A tryptophan, set on a strand just beyond a loop bearing proline, leucine and valine, marked the site on the target, dihydrofolate reductase from Actinomycetes. Its partner was a helical minibinder of 75 residues.

Target sequence: MSLVAIWAQAHDRAIGRDGTMAWHLPEDLVHFKRLTTGHPVIMGRRTYESLEEKYRPLPGRRNIVVTRTRRLFPGCDVVSSLEEAQQLVGDQLAWVMGGAQIYEASIPLLDGIVVTDIDITVEGADAFAPPLPVTGWDIVSADPDRGWHTAKNGMKYRFTALSRRGSSPWETDPLSE

Starting binder: MSERQKALRAYFKERGGDVDLLDTFFAIFELDEALAALSKRFSEEELFEKLFEYAGGPSGNRKSIYEAFEKVKAE

Backbone model:
Amino acid sequence: MSLVAIWAQAHDRAIGRDGTMAWHLPEDLVHFKRLTTGHPVIMGRRTYESLEEKYRPLPGRRNIVVTRTRRLFPGCDVVSSLEEAQQLVGDQLAWVMGGAQIYEASIPLLDGIVVTDIDITVEGADAFAPPLPVTGWDIVSADPDRGWHTAKNGMKYRFTALSRRGSSPWETDPLSE
Amino acid sequence: MSERQKALRAYFKERGGDVDLLDTFFAIFELDEALAALSKRFSEEELFEKLFEYAGGPSGNRKSIYEAFEKVKAE
């Protein structure tokens, strides 16, 4: 079983402001959809509620919402912890997709991470991706190998794939098409 | 970016290293504690020289920078 995470971050690891993403980058959404479609996705309640209504639940994916609230989430599995989420997904590759508290709690459990770096500064950011300890993680793929992609809207971005040392969550390079 | 990270970046730039590769590494990993620990074992110039050489100098890539850091730690 492999638990992996995916996130996009601006400078200083900013991932959000006022409960939402502070940028519009369709190329990253395409990347996210390509990697996660066909696999379970695990997210906190606030992240689920931040999705546009037509994407709640995310199509083509088993949606697992981590919360202790007693609310119905139609089309989703609801669990109270990441451990319960892991028990539900069994041996499947499953993707943690936020928010900040869920990412942080997942770090001891993750076998792999895919990160998008976006070359912008978000003034007033209030949610951040966790930094990784330098010990125990390897960069296994980078796209591009040097520099940045340039999006149609001019934003600069790049992808990095990581594995926990001794782990092989990726059957093929997750950053290849 | 901490003062140690800025200094390492300047060291690479002056010697033809690709600082964009180093900036990617800084964006993902928490390095300050590890760099501080290594600075107790090596002078700053000695540490930066080892990191640059083990990373492959001007020919380094994003993986080789990580591998250089691990190699210096193991010494």

No experiment stood behind the structures or binding outcomes described here; all were predictions.

The tryptophan, target Trp137, initially lay against Tyr66 on the binder's fifth helix. Binder Ile28 and Phe29, at the end of the second helix and just beyond it, met a largely nonpolar target patch around Leu132, while acidic binder residues paired with target arginines. Each step mutated the current lead, the best design so far, and was judged against it.

## Step 1: Glu30

Under p.Glu30Arg, predicted affinity for the target held steady. Both residues in this binder loop rested on target Pro131 and hydrogen-bonded, backbone to backbone, with target Leu132. Neither interaction required a particular charge, which probably explained the tolerance. The starting design remained the lead.

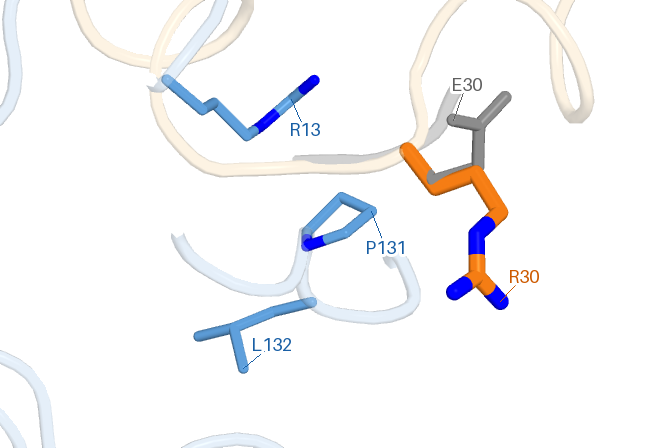
The p.Glu30Arg site, with the old side chain in gray, the new one in orange, and target Arg13, Pro131 and Leu132 in blue. Each close-up shows one of several predicted models, with close polar atoms joined by dashes; a bond that most other predictions lack is treated as absent in the text.

## Step 2: Ile28

With p.Ile28Met, predicted binding fell sharply. Isoleucine had packed against target Leu132 and Thr160 and shared a main-chain hydrogen bond with Leu132. The variant could not be placed reliably, so methionine's contacts were unknown. This version of the interface may have depended on the compact, branched side chain, which was retained.

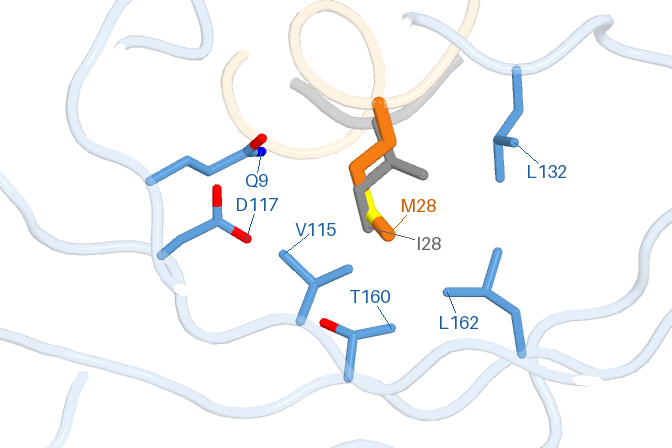
The p.Ile28Met mutation near target Val115, Leu132, Thr160 and Leu162.

## Step 3: Asp18

In the modelled complex, the p.Asp18Asn variant bound about as favorably as the current lead. The binder loop's salt bridge to target Arg146 dwindled to a glancing contact, and some contacts elsewhere lapsed. The ion pair apparently added little, as is common where water competes for charges. The mutation was not kept.

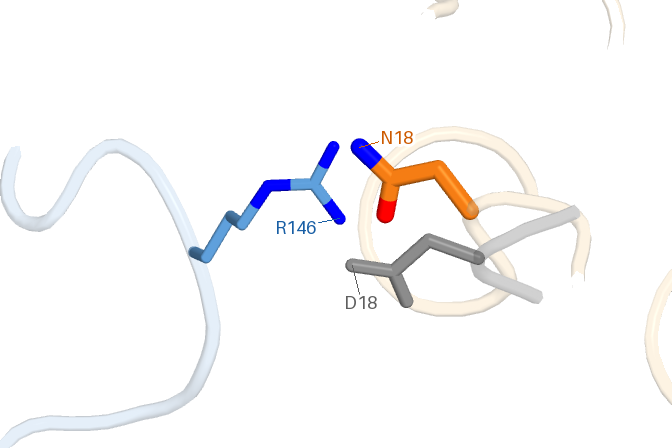
The p.Asp18Asn mutation beside target Arg146.

## Step 4: Ile28 and Glu70

For p.Ile28Lys/p.Glu70Trp, the prediction was much weaker binding. No dependable arrangement of the complex emerged. Lysine brought a charge to the position that had faced target Leu132 and Thr160, while tryptophan removed the fifth helix's salt bridge to target Arg165. Either could have done the damage, and both were dropped.

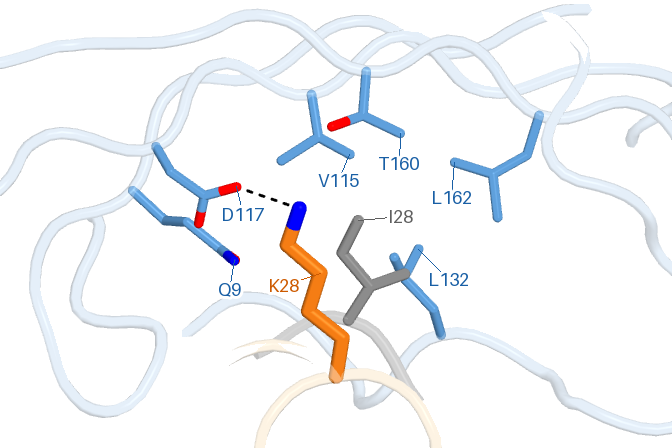
The p.Ile28Lys mutation with target Asp117, Leu132, Thr160 and Leu162.

## Step 5: Tyr66

Following p.Tyr66His, computed binding to the target was enhanced. Tyrosine had leaned on target Trp137 and hydrogen-bonded to its backbone and to target Arg165. Histidine instead bonded to the backbones of target Val134 and Trp137, suggesting that a small polar ring suited this stretch of main chain, though the contacts did not fully explain the gain. The variant became the current lead.

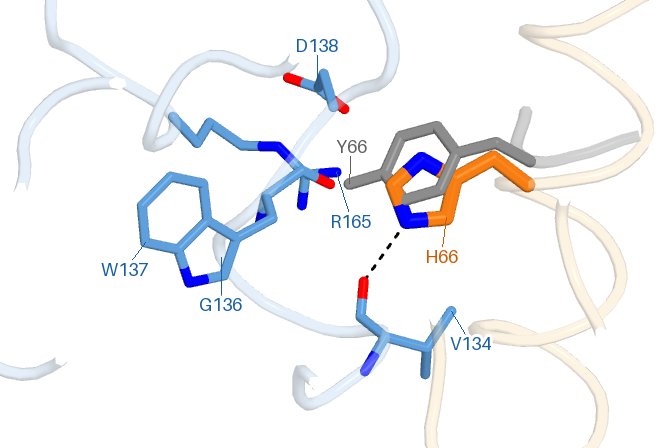
The p.Tyr66His mutation among target Val134, Trp137 and Arg165.

## Step 6: Ile28 and Gly56

Under p.Ile28Leu/p.Gly56Lys, predicted affinity dropped steeply. Leucine kept the backbone bond to target Leu132 but traded packing on that residue for target Val115, and binder Arg62 lost a salt bridge to target Asp145. Binder position 56 made no lasting target contact in either form, although replacing a loop glycine can strain a fold. The effects could not be separated, and the lead stood.

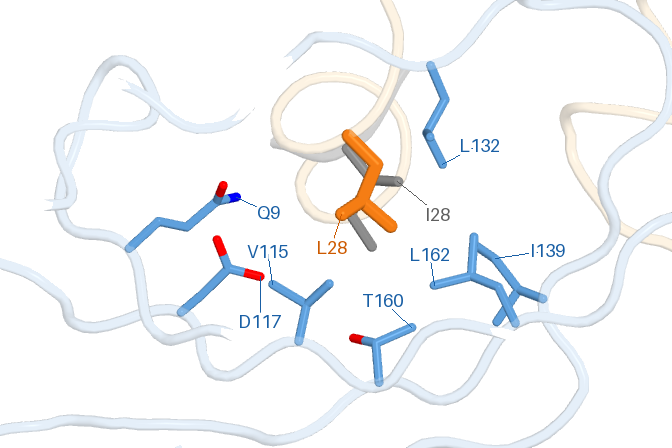
The p.Ile28Leu mutation with target Val115, Leu132, Thr160 and Leu162.

## Step 7: Asp23 and Glu30

With p.Asp23Tyr/p.Glu30Thr, modelled binding went far down. On the binder's second helix, Asp23 had only grazed target Arg158, while binder Glu30 had met target Pro131 and Leu132. The variant found no trustworthy position, leaving no contacts to explain the loss. Tyrosine's bulk or threonine's branching near the backbone might have interfered; neither was kept.

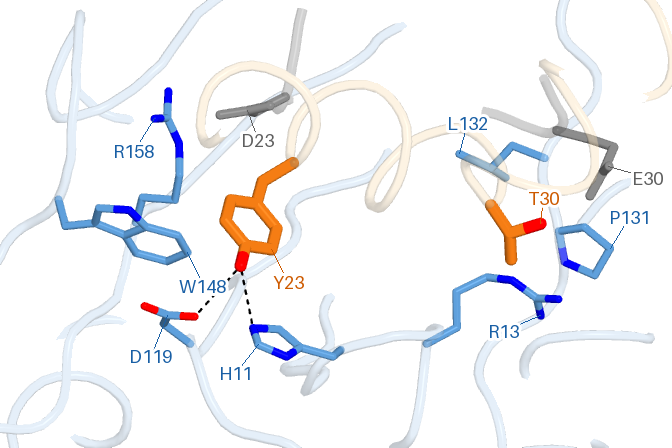
The p.Asp23Tyr/p.Glu30Thr pair with target Pro131, Leu132, Trp148 and Arg158.

## Step 8: Phe29 and His66

The p.Phe29Trp/p.His66Lys variant was computed to bind far less favorably than the current lead. Its placement was uncertain. Binder Phe29 had nestled among target Leu132, Pro133, Val134, Ile139 and Leu162, where a larger ring might not have fitted. However, the histidine bonded to the target backbone changed too, so blame could not be assigned. The pair was set aside.

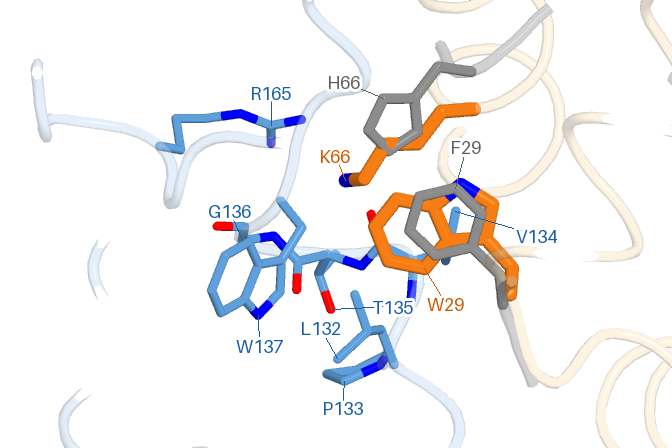
The p.Phe29Trp/p.His66Lys variant laid onto the earlier design's pose, with target Leu132, Val134, Trp137 and Arg165.

## Step 9: Lys73

The call for p.Lys73Leu was that predicted binding went up. Both side chains on the fifth helix merely brushed target Val134, so local contacts explained little. Leucine may have favored the helix or suited its nonpolar neighbor, and elsewhere the backbone of binder Phe26 gained a hydrogen bond to target Arg13. The mutation was carried forward.

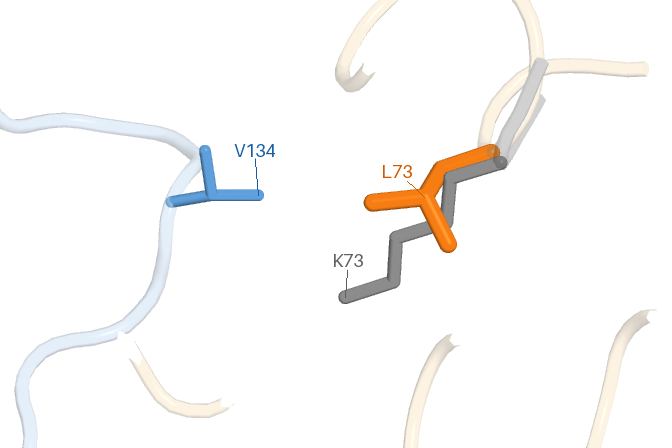
The p.Lys73Leu mutation beside target Val134.

## Step 10: Ala36

Following p.Ala36Lys, expected binding was reduced. Neither residue, on the binder's third helix, touched the target consistently. Binder His66 shifted its packing from target Asp138 to Val134 and Trp137, hinting at an indirect effect without accounting for the loss. Alanine stayed.

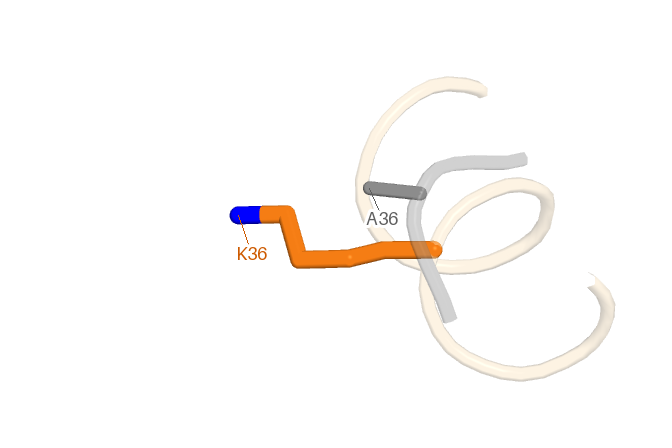
The p.Ala36Lys mutation, with no target residue near enough to be drawn.

## Step 11: His66

Under p.His66Lys, predicted affinity went down. Lysine preserved the hydrogen bonds to the backbones of target Val134 and Trp137 but placed its positive charge near target Arg165. Repulsion was a plausible cost that a mostly neutral histidine avoided, and the lead was unchanged.

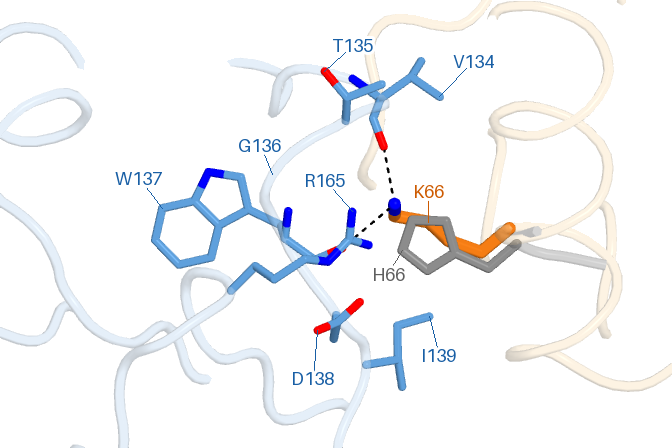
The p.His66Lys mutation among target Val134, Trp137, Asp138 and Arg165.

## Step 12: Arg62

With p.Arg62Leu, computed binding rose greatly. Arginine, on the fifth helix, had touched target Ile139 and held target Asp145 through a salt bridge and a hydrogen bond to its backbone. Leucine lay against target Ile139 and Thr160, while the backbones of binder Ser59 and Gly60 gained hydrogen bonds to target Arg146. A compact hydrocarbon probably fitted this surface better than a long charged chain that was costly to strip of water. This variant took the lead.

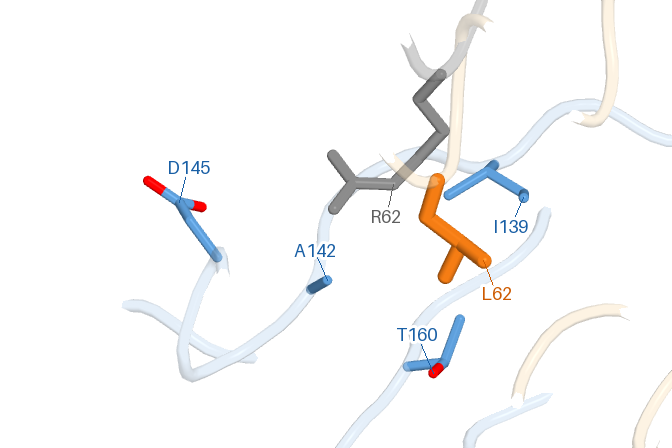
The p.Arg62Leu mutation with target Ile139, Ala142, Asp145 and Thr160.

## Step 13: Ala27

In the modelled complex, p.Ala27Asn bound about as well as the current lead. Alanine, on the second helix, had offered only a backbone hydrogen bond to target Gln9. Asparagine kept it and added bonds to target Asp117 and the backbones of target Ala10, Asp12 and Arg13. These may only have repaid the cost of displacing water, and the mutation was not adopted at this step.

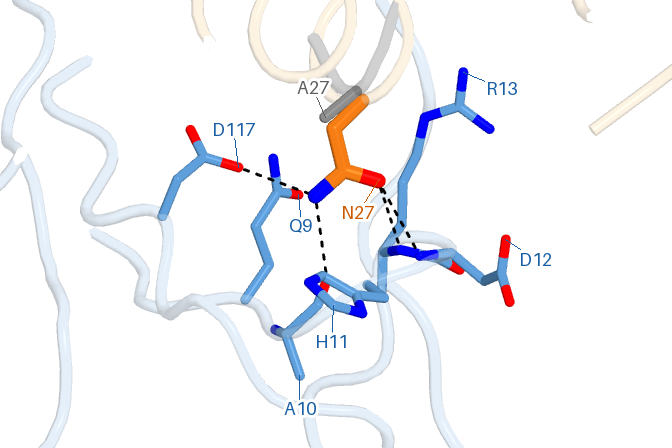
The p.Ala27Asn mutation among target Gln9, Ala10, Asp12, Arg13 and Asp117.

## Step 14: Ser59

For p.Ser59Glu, predicted binding was flat. This binder loop position bonded to target Arg146 through its backbone before and after, and the new carboxylate formed no salt bridge. The side chain seemed to matter little, and serine remained.

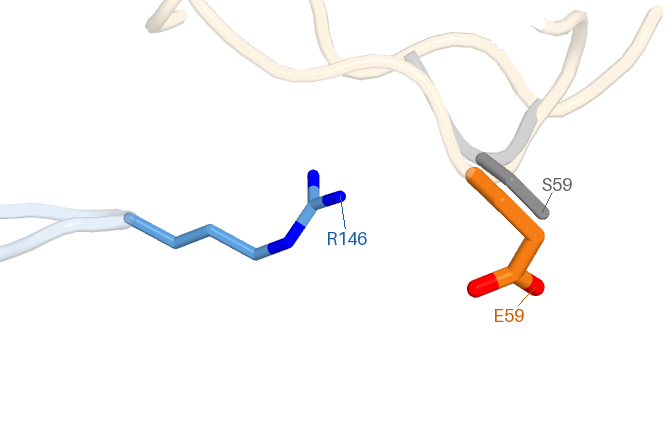
The p.Ser59Glu mutation beside target Arg146.

## Step 15: Ala27 and Leu31

Following p.Ala27Asn/p.Leu31Thr, modelled binding was enhanced. Asparagine again formed its network with target Ala10, Asp12, Arg13 and Asp117, now also resting against Arg13. On the third helix, threonine scarcely reached target Val134, which leucine had covered, and binder Glu70 gained contact with that valine. Since asparagine alone had been neutral, the benefit apparently came from threonine or from the combination. Both entered the lead.

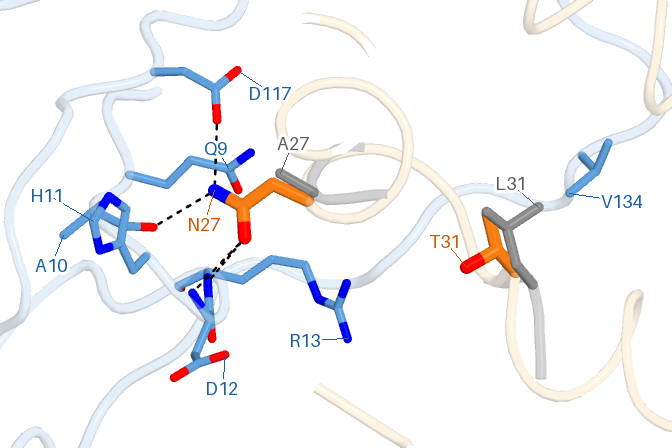
The p.Ala27Asn/p.Leu31Thr pair with target Gln9, Arg13, Asp117 and Val134.

## Step 16: Phe26 and Phe29

Under p.Phe26Arg/p.Phe29Trp, predicted affinity fell heavily. Binder position 26, on the second helix, exchanged its backbone bond to target Arg13 for contact with target His11. Tryptophan made no stable contact with the nonpolar patch that phenylalanine had occupied, and binder Asn27 lost part of its network. Vacating the patch was a likely cause, although tryptophan was never tested alone. Neither mutation was retained.

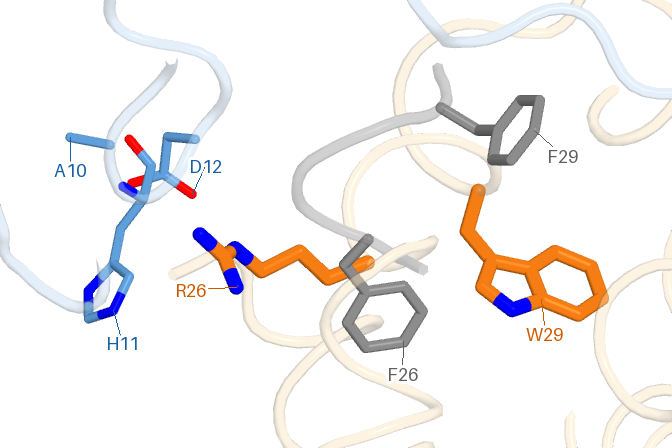
The p.Phe26Arg/p.Phe29Trp pair, with the old binder laid onto the new pose and target Ala10, His11 and Asp12 drawn.

## Step 17: Ile28

With p.Ile28Met, computed binding this time stayed about level. Methionine kept the backbone bond to target Leu132 and the contact with target Thr160, but packed against target Leu162 in place of Leu132. The mutations accumulated since step 2 may have steadied the complex enough to absorb a change that had once been very costly. The lead kept isoleucine.

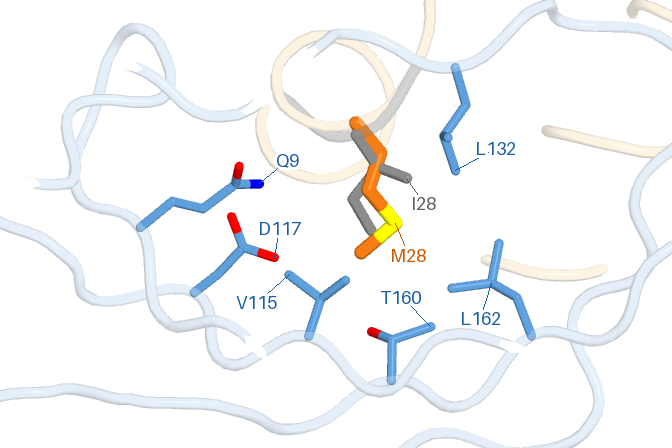
The p.Ile28Met mutation with target Leu132, Thr160 and Leu162.

## Step 18: His66

In the modelled complex, p.His66Tyr bound about as favorably as the current lead. Histidine had bonded to the backbone of target Val134 and touched target Ile139. Tyrosine added bonds to the backbones of target Gly136 and Trp137 and packed more broadly, to no evident benefit. Histidine stayed, though its earlier advantage seemed to have depended on the surrounding interface.

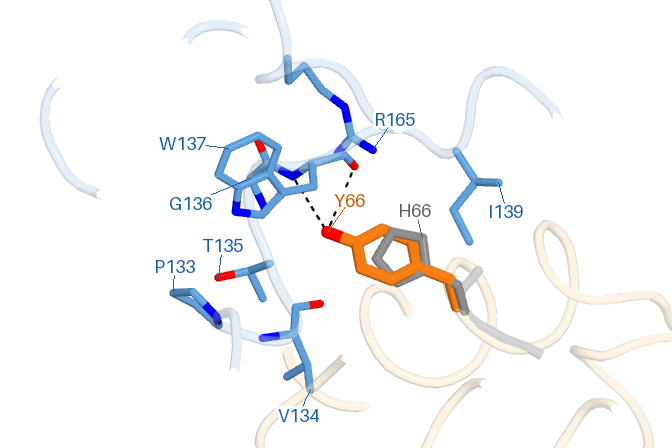
The p.His66Tyr mutation among target Val134, Gly136, Trp137 and Ile139.

## The resulting design

The best design was the lead from step 15, carrying p.Ala27Asn/p.Leu31Thr/p.Arg62Leu/p.Tyr66His/p.Lys73Leu. It was predicted to bind far better than the start, with a confidently modelled interface.

Final binder: MSERQKALRAYFKERGGDVDLLDTFFNIFETDEALAALSKRFSEEELFEKLFEYAGGPSGNLKSIHEAFEKVLAE

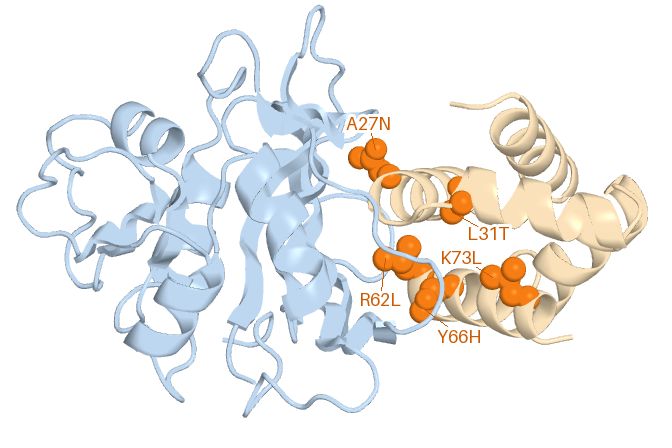
The whole final complex, with the target in pale blue, the binder in pale orange, and side chains that differ from the start as orange spheres.

The predictions favored a binder with a closely fitted nonpolar center: Ile28 against target Leu132 and Thr160, Phe29 in the patch around target Val134 and Leu162, and leucine rather than arginine at binder position 62, against target Ile139 and Thr160. Main-chain hydrogen bonds to target Leu132 and Arg146 accompanied this packing, and binder positions 30 and 59, which supplied some of them, each tolerated a change of charge.

Around that center, the predictions favored histidine or tyrosine at binder position 66 to bond with the target backbone, leucine at 73, and asparagine at 27 together with threonine at 31. They disfavored lysine at binder position 66, near target Arg165, and at 36, away from the interface. Replacing binder Ile28 was risky, with methionine tolerated only in the later lead, and both variants bearing tryptophan at 29 fared very poorly. Extra hydrogen bonds or salt bridges did not by themselves ensure stronger predicted binding.